Side-chain substitutions in a minibinder against Pcc1

The target, transcription factor Pcc1 from Methanomicrobiales: MSSPLRMPYEAVFEFKTPMAVRIFESVVPESEDMGRSFASVKLEGENRISLFVQAEDVSALRAALNTWLRLINIADEMQEVVNP

The starting 72-residue minibinder: QSLLEEFGVTEEELEEFLREEVVEGEDGELYTRFRLEVDGEEIAEVTLRPPDASSRRELRRFAIAQVAARLQ

This is the structural model for those sequences.
């Protein structure tokens, strides 16, 4: 009966970078999948980005974190090349 | 794809950069928190509920990936 807003497993990844705004804009279009997990990215000012993940079990948590952290790392690396 | 495989970071290296603690959240629940610091600067902080061993093991893998990315 509870809201789907809080699955049993939850992780918040907070990540300090001067490129936070640009990373956020790069990854936010990737949209969350609501299958066995939920993920969202939030901008915490100009120098901090948060990844919030909820999952039904530890396997789903691992998959979601693996995917989203890889996307964030790729976006961070591309800032060195593009620098818009 | 795992950044550990690209950079060869060991768990011993992870323990030098990663701090793990249990904290009480605003909801009164216990969480495991990982803080990743390089050269005295905090780069990332990860907070996990619930603080069971399986969830902590999975979270350490992602902390390893962040360390490997920063060592470049």
């Amino acid at each position: 009966m509870s809201s789907p807003l809080r699955m049993p497993y939850e992780a918040v990844f907070e990540f300090k970078t001067p490129m936070a705004v640009r990373i956020f804009e790069s990854v936010v279009p990737e949209s969350e999948d609501m299958g066995r997990s939920f993920a969202s990215v939030k901008l915490e000012g100009e120098n901090r980005i948060s990844l919030f993940v909820q999952a039904e079990d530890v396997s789903a948590l691992r998959a979601a974190l693996n995917t989203w952290l890889r996307l964030i790392n790729i976006a961070d690396e591309m800032q060195e090349v593009v620098n818009p | 794809q795992s950044l550990l495989e690209e950079f060869g970071v060991t768990e011993e290296e992870l323990e030098e950069f990663l701090r793990e603690e249990v904290v009480e959240g605003e909801d009164g629940e216990l969480y495991t928190r990982f803080r990743l610091e390089v050269d005295g600067e905090e780069i990332a902080e990860v907070t996990l509920r619930p603080p069971d061993a399986s969830s902590r093991r999975e979270l350490r893998r992602f902390a390893i990936a962040q360390v490997a990315a920063r060592l470049q």

The site combined a sheet edge with a helical face. The binder's third strand paired with the backbone of target Glu10, Val12, Glu14 and Lys16, while its second helix lay against target Arg62, Leu65, Asn66, Leu69, Asn73 and Asp76. All structures were modeled, so every effect on binding is a prediction, not a measurement. Each round modified the best design so far, called the reference.

1. Arg49Lys replaced a third-strand arginine that formed a salt bridge with target Glu10, lay against Arg6 and hydrogen-bonded to the backbone of Met7 and Pro8. The substitution was predicted to be deleterious. No reliable pose emerged, perhaps because lysine cannot reproduce arginine's spread of hydrogen bonds.

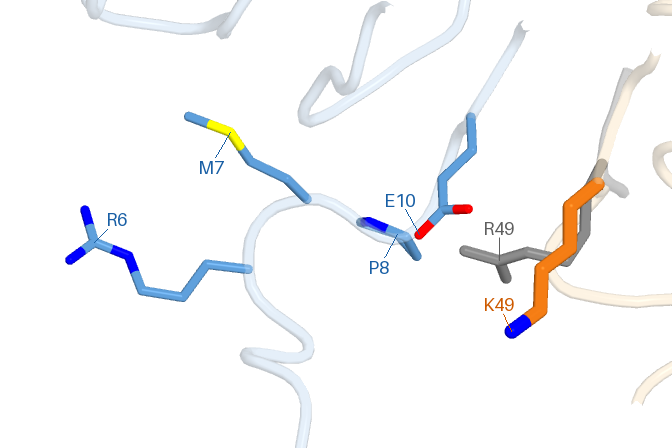
Arg49Lys, with the old side chain gray, the new one orange, and target Arg6, Met7, Pro8 and Glu10 blue. Each close-up shows one of several predicted models, with close polar atoms joined by dashes; the text counts only contacts that most of the models share.

2. Leu48Ile altered the neighboring strand residue, which only grazed target Glu10, Ala11 and Leu61. The variant was inferior by the score. It could not be placed with confidence, and such faint contacts do not explain the loss.

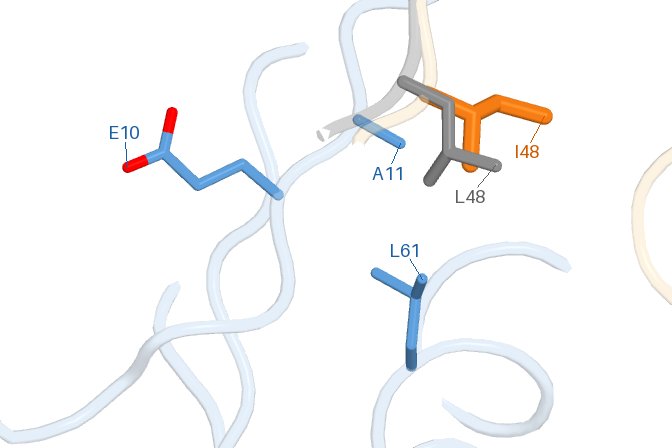
Leu48Ile beside target Glu10, Ala11 and Leu61.

3. Gln66Lys changed a second-helix residue that hydrogen-bonded to target Asn73. This design was predicted to bind far more tightly and became the reference. Lysine kept that bond, packed against target Phe15 and formed a salt bridge with Asp76, suggesting that both its long stem and its charge helped. The binder also shifted, gaining contacts with target Val58, Arg62 and Asn66 while giving up bonds to Arg6.

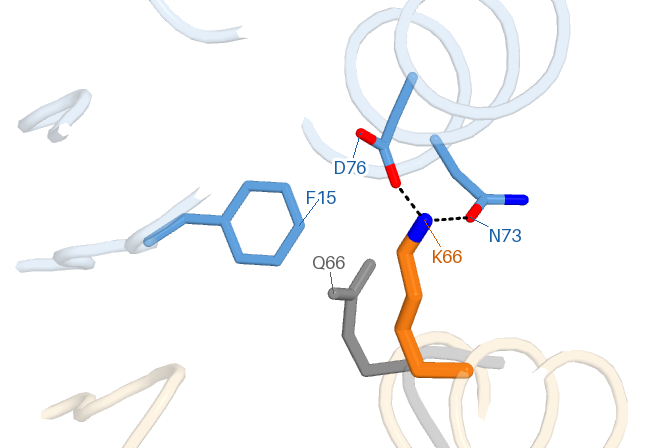
Gln66Lys with target Phe15, Asn73 and Asp76, the old binder superimposed on the new pose.

4. Arg70Leu replaced a second-helix arginine that had originally paired with target Asp76 but now lacked a steady partner. The change was predicted to be strongly deleterious. With no dependable pose the cause was uncertain, though leucine may suit these polar surroundings poorly.

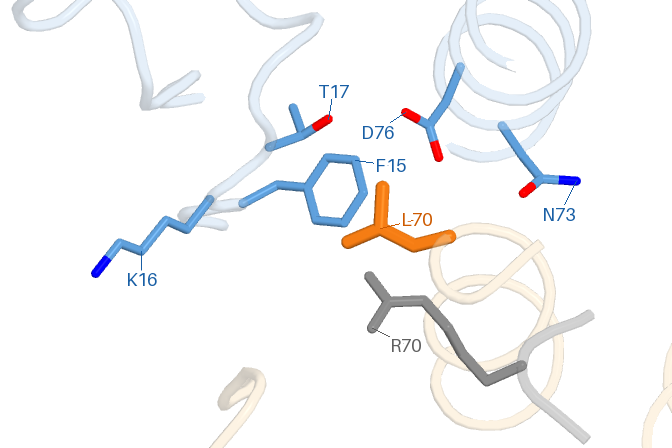
Arg70Leu overlaid on the earlier pose, near target Phe15, Asn73 and Asp76.

5. Phe62Asp exchanged a second-helix ring nestled among target Phe13, Phe15, Leu69 and Asn73. Predicted binding was much weaker. No convincing complex formed, probably because burying a carboxylate in a largely hydrophobic patch is costly.

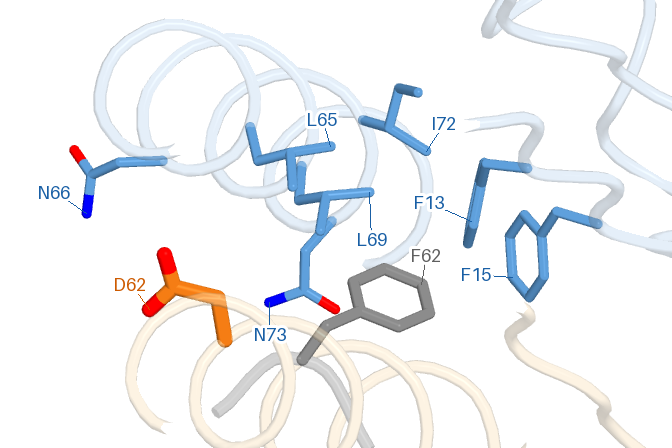
Phe62Asp overlaid on the earlier pose, among target Phe13, Phe15, Leu69 and Asn73.

6. Ala44Leu+Glu45Gly+Leu48His+Phe62Gln changed the same ring and three strand residues. Binder Ala44 had touched target Phe15, binder Glu45 had paired with the backbone of target Glu14, and binder Leu48 had met target Ala11. The combination was far inferior by the score and gave no reliable pose. Lost hydrophobic packing or a floppier strand could be responsible, but no substitution could be singled out.

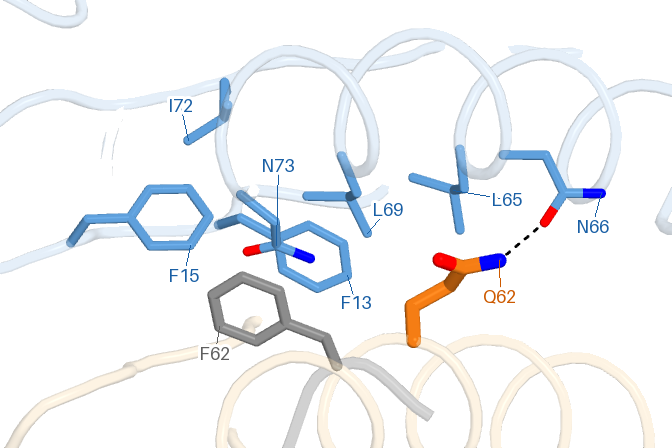
Phe62Gln, one of the four substitutions, with target Phe13, Phe15, Leu69 and Asn73.

7. Glu11Pro altered a first-helix position without steady target contact. It was predicted to be neutral and was not kept. Proline likewise stayed clear of the target.

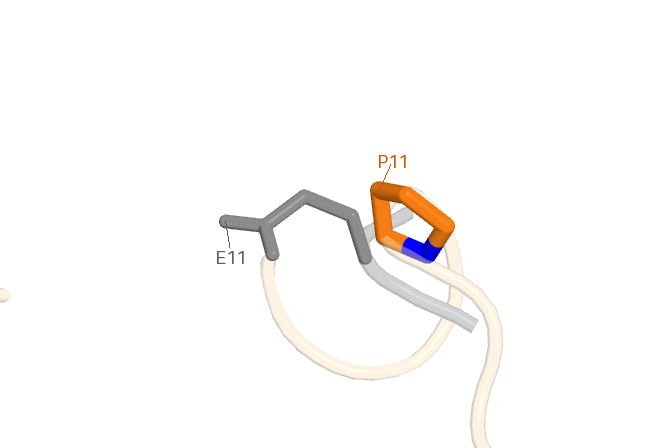
Glu11Pro, with no target residue near enough to draw.

8. Phe62Ile put an aliphatic side chain in place of the ring that touched target Phe13, Phe15, Leu69 and Asn73. The variant was predicted to bind far more weakly. Isoleucine merely brushed target Leu65, the pose moved, and binder Glu58 lost its salt bridge to target Arg62. Hydrophobicity alone seemed insufficient; branching next to the backbone may fit this helical position badly.

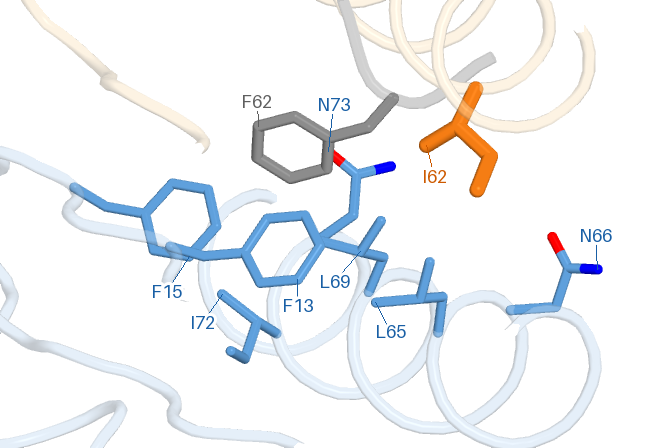
Phe62Ile among target Phe13, Phe15, Leu65 and Leu69.

9. Glu11Pro+Phe34Leu+Glu45Lys+Pro50Ala combined two positions lacking steady target contact with binder Glu45, backbone-paired to target Glu14, and binder Pro50, a loop residue against target Tyr9. The set was predicted to be beneficial and became the reference. Lys45 kept the pairing and also packed against target Glu14, while Ala50 still met target Tyr9. The pose shifted, restoring the salt bridge from binder Asp27 to target Arg6. A positive charge opposite target Glu14 plausibly helped, although its contribution was not isolated.

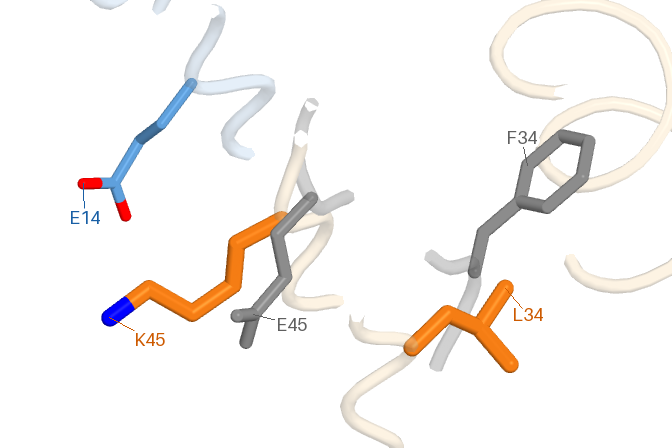
Glu45Lys and Phe34Leu, shown with target Glu14.

10. Val23Ile enlarged a first-strand residue with no lasting target contact. Predicted binding was essentially unchanged, and the reference stood. The extra methyl group found no partner on the target.

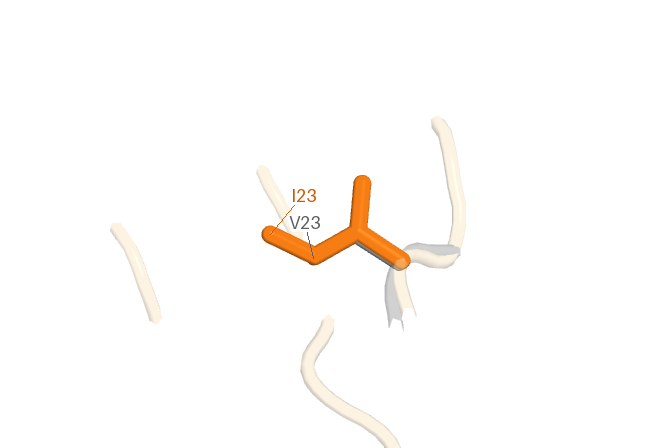
Val23Ile, with no target residue within drawing distance.

11. Lys45Asp+Ala50Val+Ala63Leu+Lys66Ala changed four interface residues. The first three had touched target Glu14, Tyr9 and Phe13, respectively, and binder Lys66 now lay against target Phe13 and Leu69 while hydrogen-bonding to target Asn66. The set was predicted to be strongly deleterious. Asp45 put a like charge beside target Glu14, Ala66 scarcely reached target Leu69, and binder Ile43 lost its backbone bond to target Lys16. Val50 and Leu63 retained their partners. Repulsion and the shortened side chain at position 66 were plausible but inseparable causes.

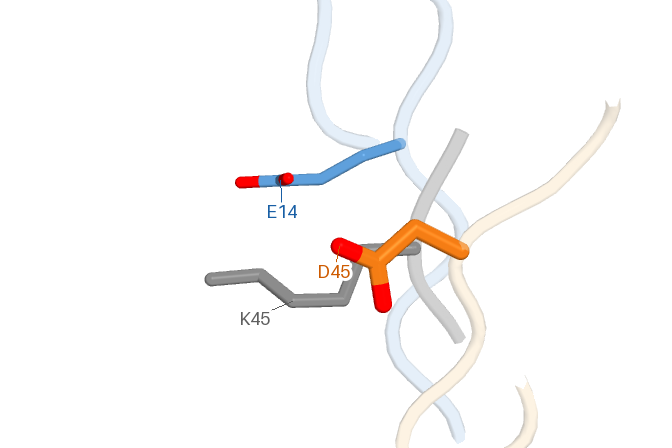
Lys45Asp, one of the four substitutions, opposite target Glu14.

12. Ser55Tyr enlarged a second-helix residue resting against target Tyr9 and Val58. It was predicted to be neutral and was not adopted. Tyrosine met the same partners, and any benefit may have been offset as binder Asp52 lost its hydrogen bond to target Tyr9 and binder Glu58 its packing against target Arg62.

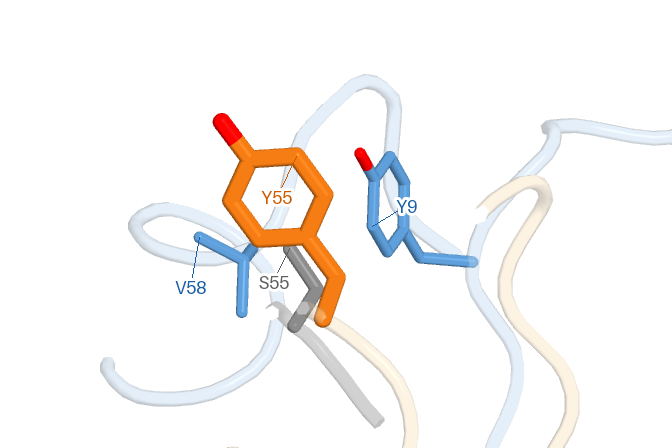
Ser55Tyr beside target Tyr9 and Val58.

13. Arg70Glu reversed the charge of a residue that, in the current pose, touched target Phe15, hydrogen-bonded to Asn73 and formed a salt bridge with Asp76. The variant was superior by the score and became the reference. Glutamate gave up the salt bridge but kept the other contacts, and binder Leu3 settled against target Phe15, Ile72 and Asp76. That added packing may have outweighed the lost ion pair.

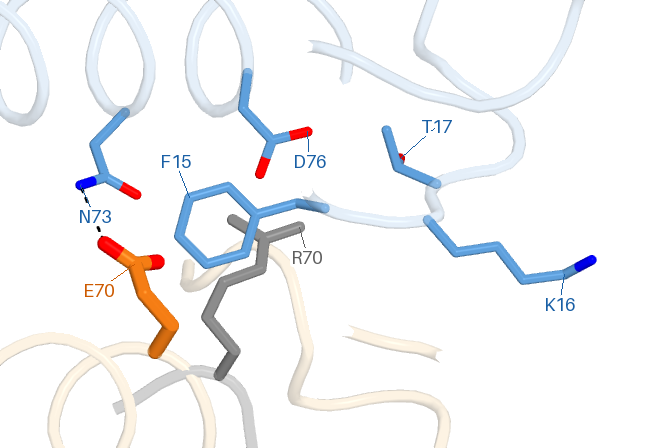
Arg70Glu near target Phe15, Asn73 and Asp76.

14. Glu70Asp shortened the side chain that reached target Phe15 and Asn73. The design was predicted to bind more weakly. Aspartate only grazed target Asn73, and binder Leu3 and Glu6 lost contact with target Ile72 and Pro18, respectively. Since the charge was unchanged, reach probably mattered.

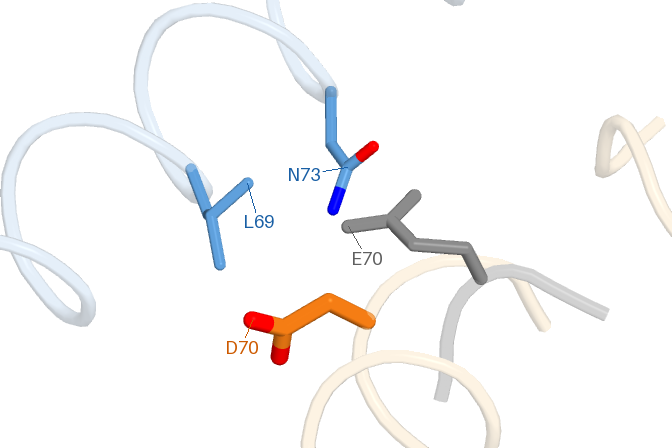
Glu70Asp with target Leu69 and Asn73, the old binder superimposed on the new pose.

15. Ala50Leu added bulk to the loop residue against target Tyr9. It was predicted to be deleterious. Leucine kept that contact, but binder Leu3 lost its packing and binder Glu70 came near the like charge of target Asp76. The cost seemed to arise at the far end of the interface.

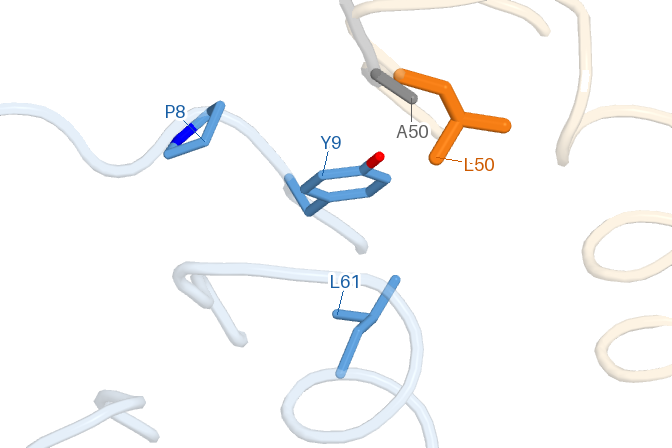
Ala50Leu with target Pro8, Tyr9 and Leu61.

16. Phe62Leu replaced the ring, which by now rested against target Arg62, Leu65 and Asn66. The variant was about equal by the score, so the reference stayed. Leucine held the first two contacts, and binder Ser55 and Leu59 made new ones with target Tyr9. Leucine may suit this helix better than isoleucine, although the two were tried in different references.

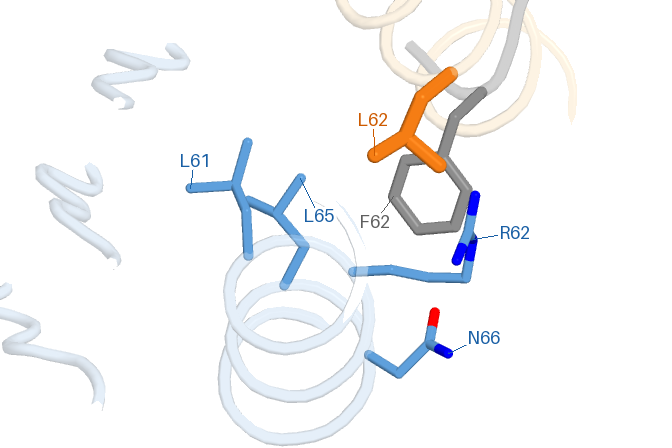
Phe62Leu among target Leu61, Arg62, Leu65 and Asn66.

The best design came from round 13 and was predicted to bind far more tightly than the start. It carried Glu11Pro+Phe34Leu+Glu45Lys+Pro50Ala+Gln66Lys+Arg70Glu.

Its sequence: QSLLEEFGVTPEELEEFLREEVVEGEDGELYTRLRLEVDGEEIAKVTLRAPDASSRRELRRFAIAKVAAELQ

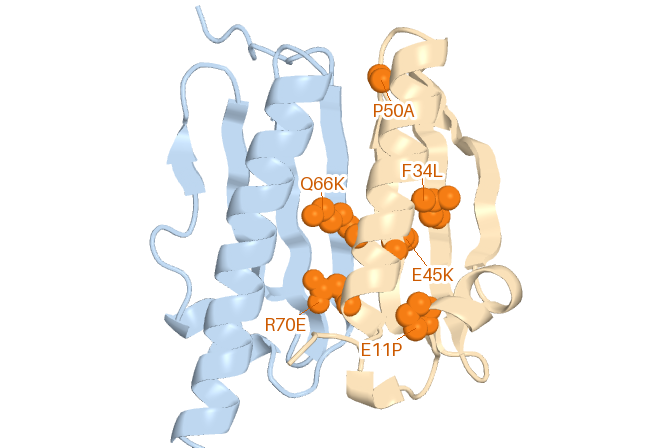
The final complex, with the target pale blue, the binder pale orange and the side chains that differ from the start as orange spheres.

Against Pcc1, the predictions favored a binder strand paired along target Glu10 to Lys16, with a helix covering the adjacent hydrophobic surface. On the strand, they preferred Arg49 to lysine and Leu48 to isoleucine. Lysine at binder position 45, opposite target Glu14, belonged to the best design but was never tested alone, and a compact residue suited position 50.

On the helix, the predictions favored phenylalanine or leucine at position 62, lysine at 66, and a long polar side chain at 70, with glutamate the best tried. They also favored keeping binder Leu3 packed against target Phe15 and Ile72. Choices to avoid were aspartate or isoleucine at 62, leucine or aspartate at 70, leucine at 50 and, less certainly, an acid facing target Glu14.